Designing a Minibinder for an Acyl Carrier Protein

How does a small protein grip a surface crowded with negative charge? Our target, an acyl carrier protein from Gammaproteobacteria, mixes carboxylates that favor water with greasy side chains that favor burial, and a binder has to accommodate both. Every structure and binding change here is a computational prediction, not an observation.

The target sequence: MNKNEIITNIKEKIIFEDLELSEWGHELSDIKDDTLLLSEEGLALDSVDVLDIFVGIQKEYGIDLGTITKELMEKHCQSPLTLAELVIDKCGVS

The 65-residue starting binder: SVEERFRRIIRRNGPGSKARLIIRAIAREDFSDEEFREVYELFSRYYPLLSYEDVREAVEKYRRR

Folding the sequences together gives this model.
């Protein structure tokens, strides 16, 4: 599975569909690979959304991120790109 | 009681559910500010990584719709 496929799946399934962003007025096209997830300039997701993203990633890719700390969330949940890089690292493809 | 109402929320949504679903259910209840302190204590047993401020902010966000 290549990096672009992972990014697309994260944007479409893990973020847009699983967080139900259409209910918040977003469209899938609003999410680019480098869209800031937490910033008000991007999607302005909150800590609850971020926790749900990591749960979705663990289920989708069968990985165990261990204890999901605030540091982990802030480091890796910057954009769909950084989340995809985390997936690649944990799946041993890095 | 607050505990009984919270346990009902957990049963309906499941303790393994995404935190967002539990918080949405909490927001639909009319817990007072005083009751919410107890709600957070119970919630934190299932989702210990989310602080009181995280949960309160999210509940208020859902209540504003």
């Amino acid at each position: 599975m290549n990096k672009n496929e992972i990014i697309t799946n994260i944007k479409e399934k893990i973020i847009f569909e699983d967080l139900e962003l259409s209910e918040w007025g977003h469209e899938l096209s609003d999410i680019k690979d480098d869209t800031l997830l937490l910033s008000e300039e991007g999607l302005a997701l909150d800590s609850v959304d971020v926790l749900d993203i990591f749960v979705g990633i663990q289920k989708e890719y069968g990985i165990d991120l261990g204890t999901i700390t605030k540091e982990l969330m802030e480091k890796h949940c910057q954009s769909p790109l950084t989340l995809a890089e985390l997936v690649i690292d944990k799946c041993g493809v890095s | 009681s607050v505990e009984e109402r919270f346990r009902r929320i957990i049963r309906r949504n499941g303790p393994g559910s995404k935190a967002r679903l539990i918080i949405r259910a909490i927001a639909r209840e009319d817990f007072s500010d005083e009751e919410f302190r107890e709600v957070y204590e119970l919630f934190s047993r299932y989702y210990p990584l989310l602080s009181y401020e995280d949960v309160r902010e999210a509940v208020e966000k859902y209540r504003r719709r």

Each mutant is compared with the parent sequence, meaning the best design so far. Swaps are always in the binder. The first parent has no reliably modelled position on the target.

Should Y47F and R65E go into an affinity-maturation round? No; together they are predicted to undermine binding. One removes a hydroxyl from a loop and the other reverses the charge of the binder's last residue. Neither parent nor mutant docks convincingly, so contacts cannot tell us why.

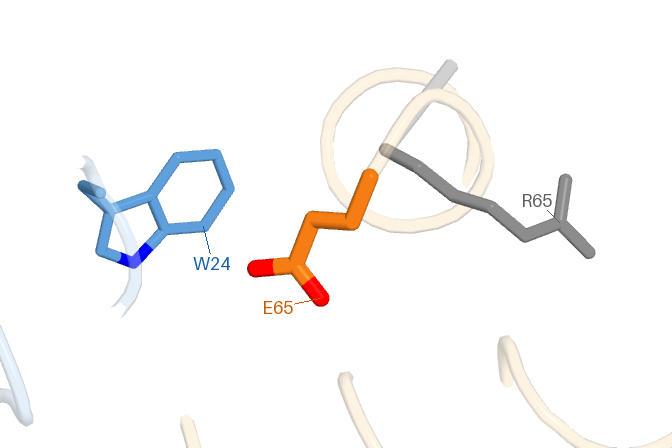
R65E near target W24, with the old side chain gray, the new one orange and target residues blue. These views use one predicted model apiece and draw its polar contacts as dashes; the description keeps to bonds found in a majority of the models.

Does A58S leave the binder better or worse off? Better, by prediction. A credible complex now appears, with the serine, in the binder's fourth helix, resting against target V48. Serine adds a hydroxyl with little bulk, which plausibly suits a spot where that valine lies beside target D46. A58S joins the parent sequence.

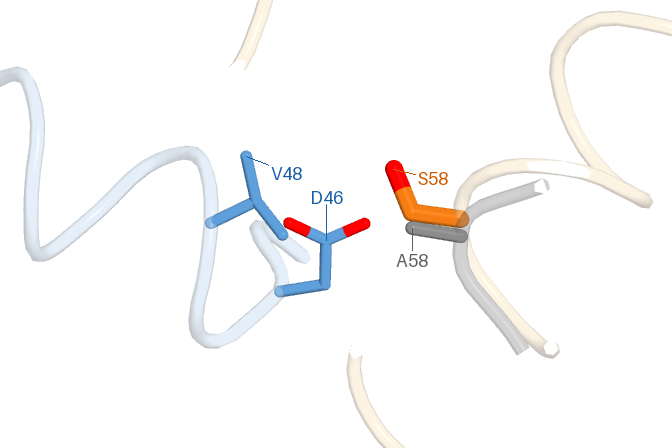
A58S with target D46 and V48.

Do K18R and S58V bring about stronger predicted binding? No, it weakens. In the parent, binder loop residue K18 forms a salt bridge with target D18 and leans on target D52, while S58 meets target V48. The mutant has no dependable pose. Arginine keeps the charge, so the branched, hydroxyl-free valine is a suspect, but we cannot separate the two.

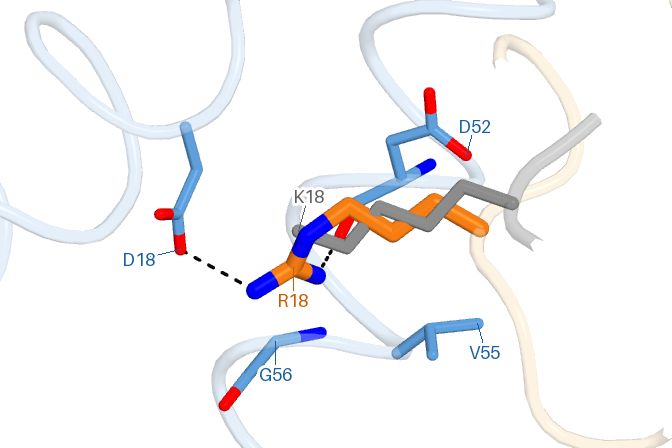
K18R with target D18, D52, V55 and G56.

With A19Q and L49E, would you expect a stronger or weaker binder? Much weaker, in the model, which can no longer place it. Binder A19, in the second helix, had made a backbone hydrogen bond to target D52, and loop residue L49 had nestled against target I68, T69, K70 and M73. Burying a carboxylate in that largely greasy patch is probably costly, though the glutamine could also be responsible.

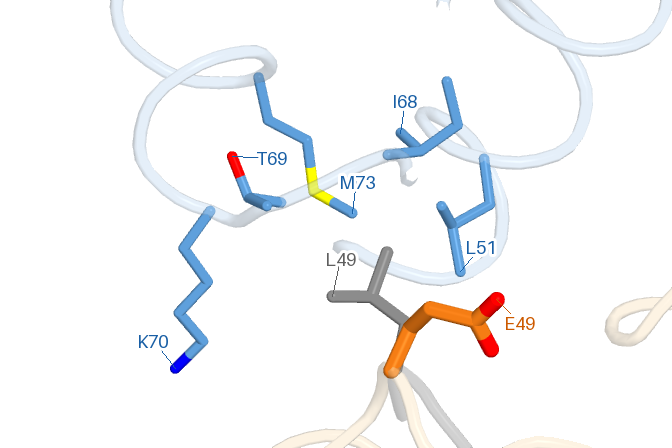
L49E with target L51, I68, T69, K70 and M73.

True or false: S58Q would boost predicted affinity? False; it falls sharply. The serine's contact with target V48 disappears along with any well-defined pose. Glutamine is polar too, so polarity alone is evidently not enough, and its longer side chain may fit poorly here.

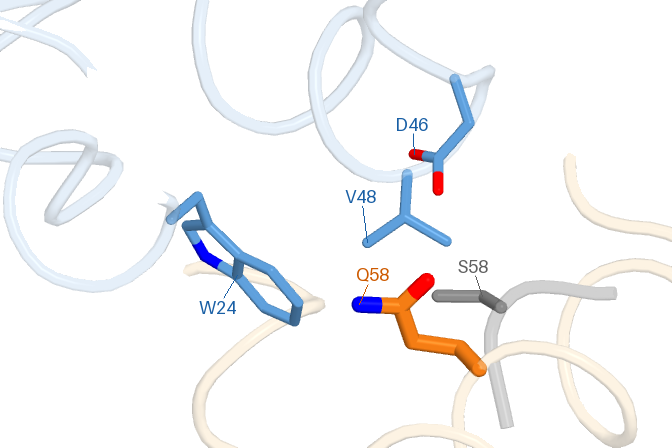
S58Q with target W24, D46 and V48.

Is A19Q alone worth synthesizing for tighter binding? No, it is predicted to bind far worse, again without a settled pose. Glutamine could make the same backbone hydrogen bond to target D52 as alanine, so the likely trouble is room for its side chain. This swap suffices to explain the earlier double mutant's loss, leaving L49E unjudged.

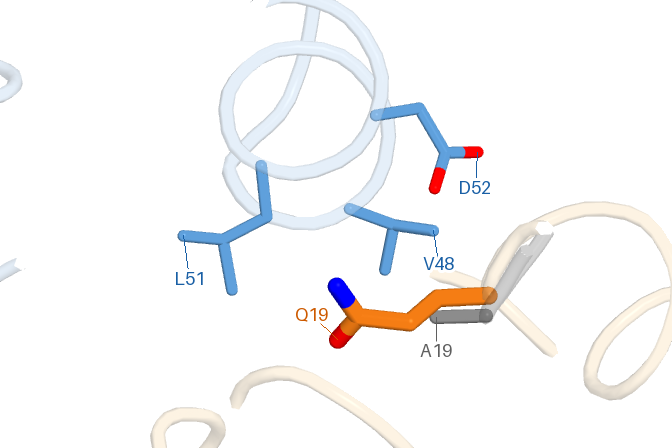
A19Q with target V48, L51 and D52.

Should K61R and R65Q go forward? No; the pair is expected to weaken binding. Binder K61, in the fourth helix, bridges target D46 and D49, and both it and R65 lie against target W24. The mutant gives up one positive charge and its docking becomes uncertain, with no clear sign of which swap matters.

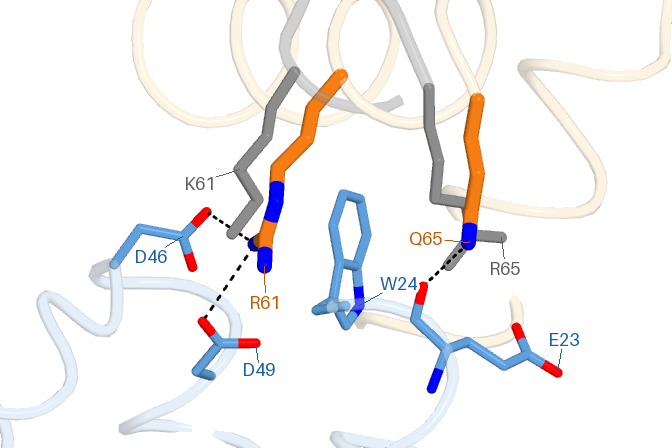
K61R and R65Q with target E23, W24, D46 and D49.

Do K18M and R24M make predicted binding better or worse? Neither; it looks about equal, so the parent stays. M18 still touches target D52 but cannot pair with target D18. In the second helix, M24 gives up the arginine's salt bridge to target E20, and binder R20 also loses its bridge to target D52. Perhaps water competes so well for these charges that the pairs add little.

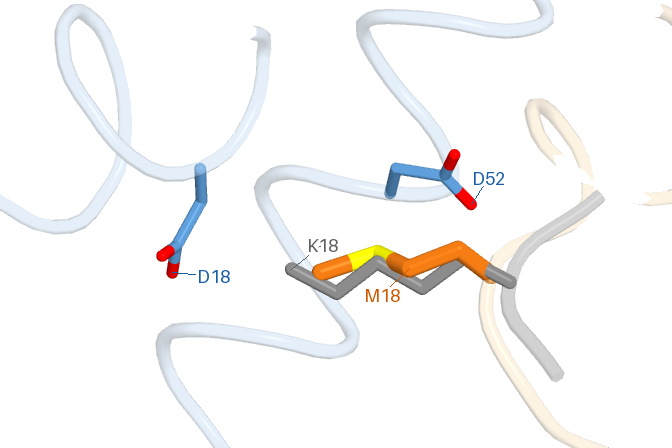
K18M with target D18 and D52.

Do K18E and L49V bring about stronger binding? Yes, far stronger binding is predicted, and both enter the parent sequence. V49 keeps the contacts with target T69, K70 and M73 and trades I68 for L51. E18 loses the bridge to target D18 and puts a negative charge beside target D52, which looks unfavorable. A better fit for the compact valine is therefore the tempting explanation, but neither swap is tested alone.

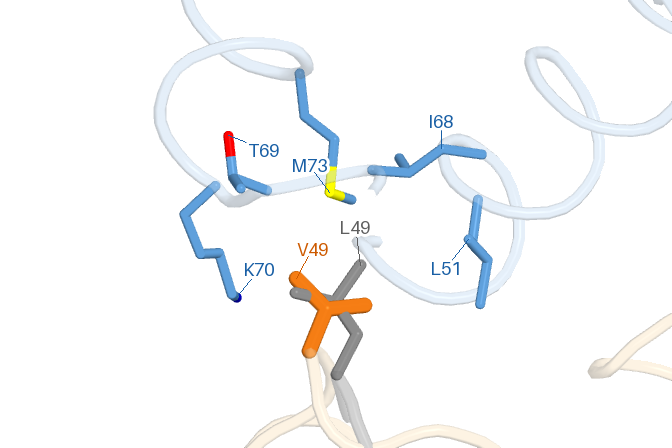
L49V with target L51, I68, T69, K70 and M73.

Would you expect S58Y to give a stronger or weaker binder? Weaker, the model says. In the current parent, S58 hydrogen-bonds to target D46 as well as touching V48. Tyrosine keeps V48 and reaches target W24, but loses that bond. Binder R20 also loses a salt bridge to target E20, and binder D54 a hydrogen bond to target S47. The ring seems to gain its new contact by unsettling the polar ones.

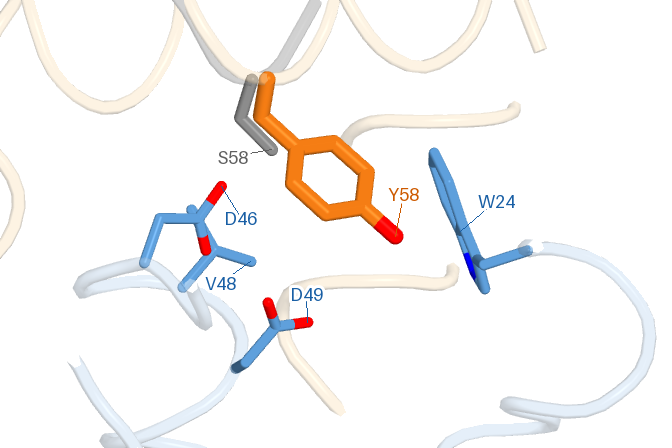
S58Y with target W24, D46, V48 and D49.

True or false: A19R with R65S would raise predicted affinity? False; it drops steeply, and no trustworthy pose remains. The parent's backbone bond from A19 to target D52 and its contact from R65 to target W24 go with it. Arginine might seem a natural partner for an aspartate, but the result echoes A19Q and suggests crowding at 19, although R65S may contribute.

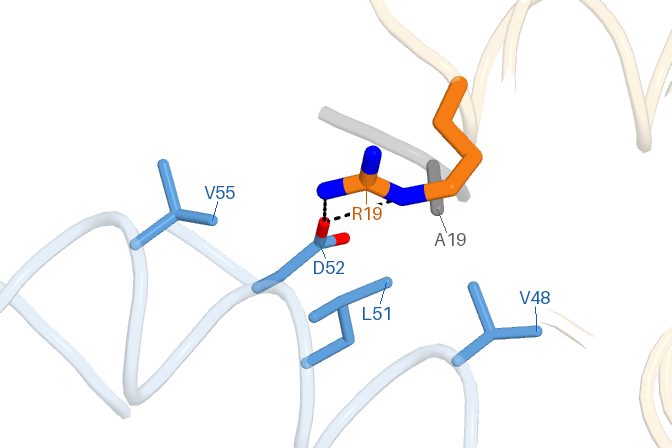
A19R with target V48, L51, D52 and V55.

Is the mutant with E18P and K61R worth synthesizing? Yes, it is predicted to bind better, and it becomes the parent sequence. Proline only grazes target D52, removing the like-charge encounter and possibly stiffening the loop. R61 keeps the lysine's contacts with target W24, D46 and D49, while binder R20 loses a bridge to target D52. The credit cannot be divided, but K61R, earlier part of a losing pair, is acceptable in this setting.

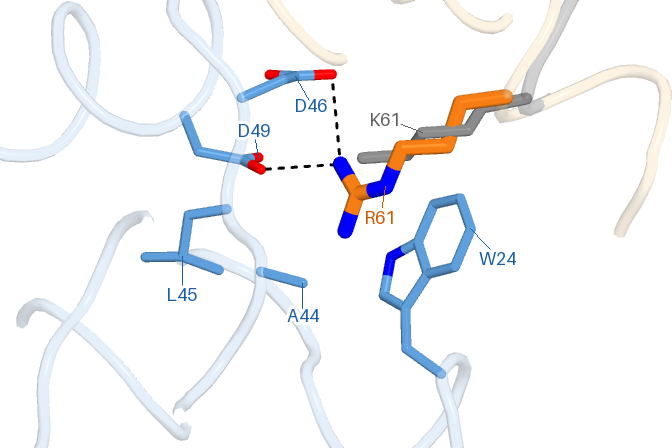
K61R with target W24, A44, L45, D46 and D49.

Should R7E and R65Q go into the next round? They are optional; predicted binding seems unaffected, and we keep the parent. Position 7, in the binder's first helix, has no lasting target contact with either charge. Q65 stays against target W24 and adds a hydrogen bond to the backbone of target E23, so the binder's tail apparently need not be positive.

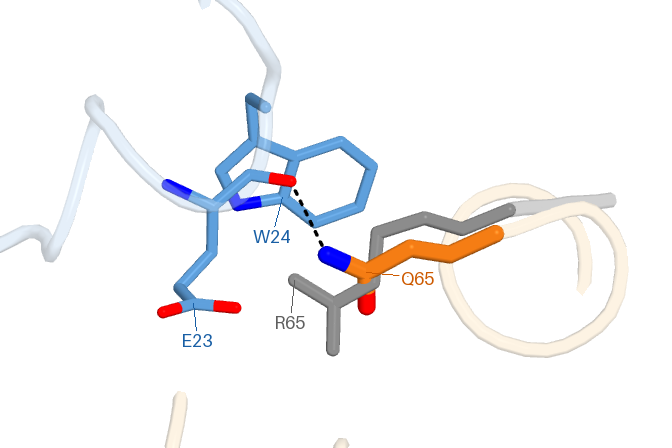
R65Q with target E23 and W24.

Do D54Y and Y62L leave the binder better or worse off? Far worse, by prediction, with no secure pose. Both sit in the fourth helix, where D54 had hydrogen-bonded to target S47 and formed a salt bridge with target K70, and Y62 had rested on target W24. Tyrosine cannot replace that ionic pair and leucine lacks an aromatic face, so either could be costly.

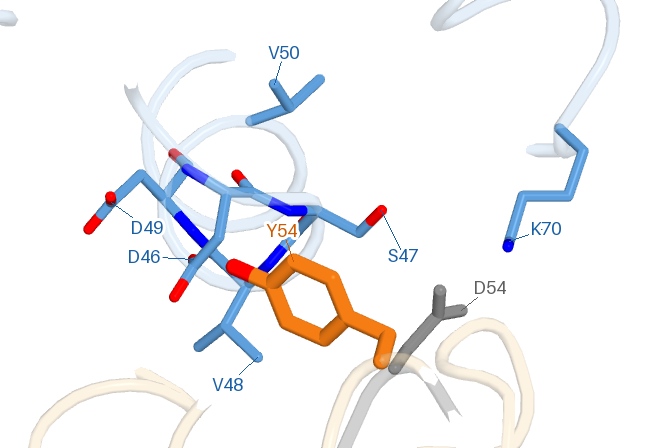
D54Y, laid onto the parent's pose, with target D46, S47, V48, D49, V50 and K70.

Does Y47F alone bring about stronger binding? No; predicted binding roughly matches the parent, which we retain. Either ring lies against target L51, suggesting that the hydroxyl is dispensable. Binder V49 loses touch with target M73 at no evident cost.

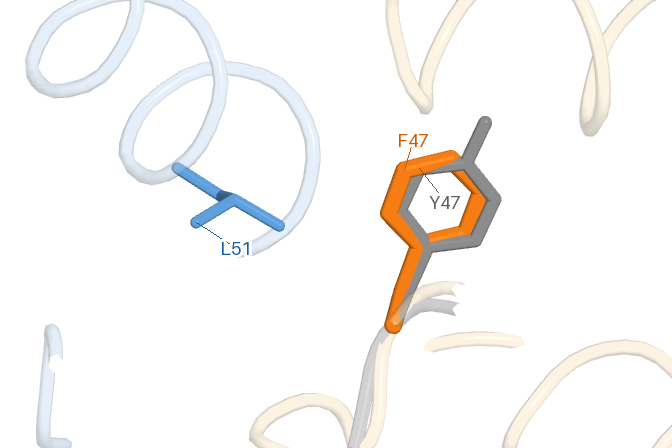
Y47F with target L51.

With Y62L and R65W, would you expect a stronger or weaker binder? Much weaker, according to the model. Both new side chains still touch target W24, but binder R61 no longer does, and binder V49 loses target M73. The swaps may disturb how the helix end sits around the tryptophan. Y62L appears in two large losses, which casts suspicion on it without isolating it.

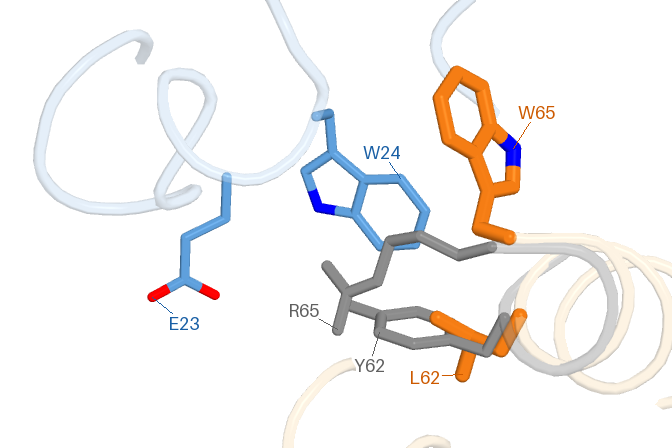
R65W and Y62L with target E23 and W24.

The best design carries K18P, L49V, A58S and K61R. It has a confidently modelled interface and is predicted to bind far better than the start.

Its sequence: SVEERFRRIIRRNGPGSPARLIIRAIAREDFSDEEFREVYELFSRYYPVLSYEDVRESVERYRRR

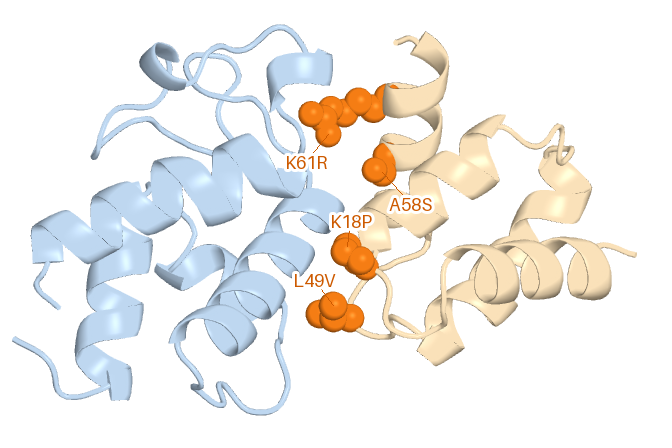
The final complex, with the target pale blue, the binder pale orange and side chains that differ from the start as orange spheres.

So what does this target want? The predictions favor a nonpolar core, with binder I23, Y47, V49 and L50 covering target V48, L51 and the patch around M73. Valine serves well at 49, and either tyrosine or phenylalanine at 47. Around that core they favor well-placed polar groups: binder D54 for target S47 and K70, a small serine at 58 for target D46, and a positive residue at 61 for target D46 and D49. Binder Y62 joins R61 and R65 around target W24 and is best kept, while glutamine is tolerated at 65.

On the second helix, the predictions favor alanine at 19, where the backbone meets target D52. Binder R20 bonds to target D18, E20 and D52, and R24 pairs with target E20, though that pair appears dispensable. Position 18 needs no positive charge and accepts proline. Avoid larger side chains at 19 and 58, be wary of replacing D54 or Y62, and do not assume that every salt bridge to this acidic surface improves predicted binding.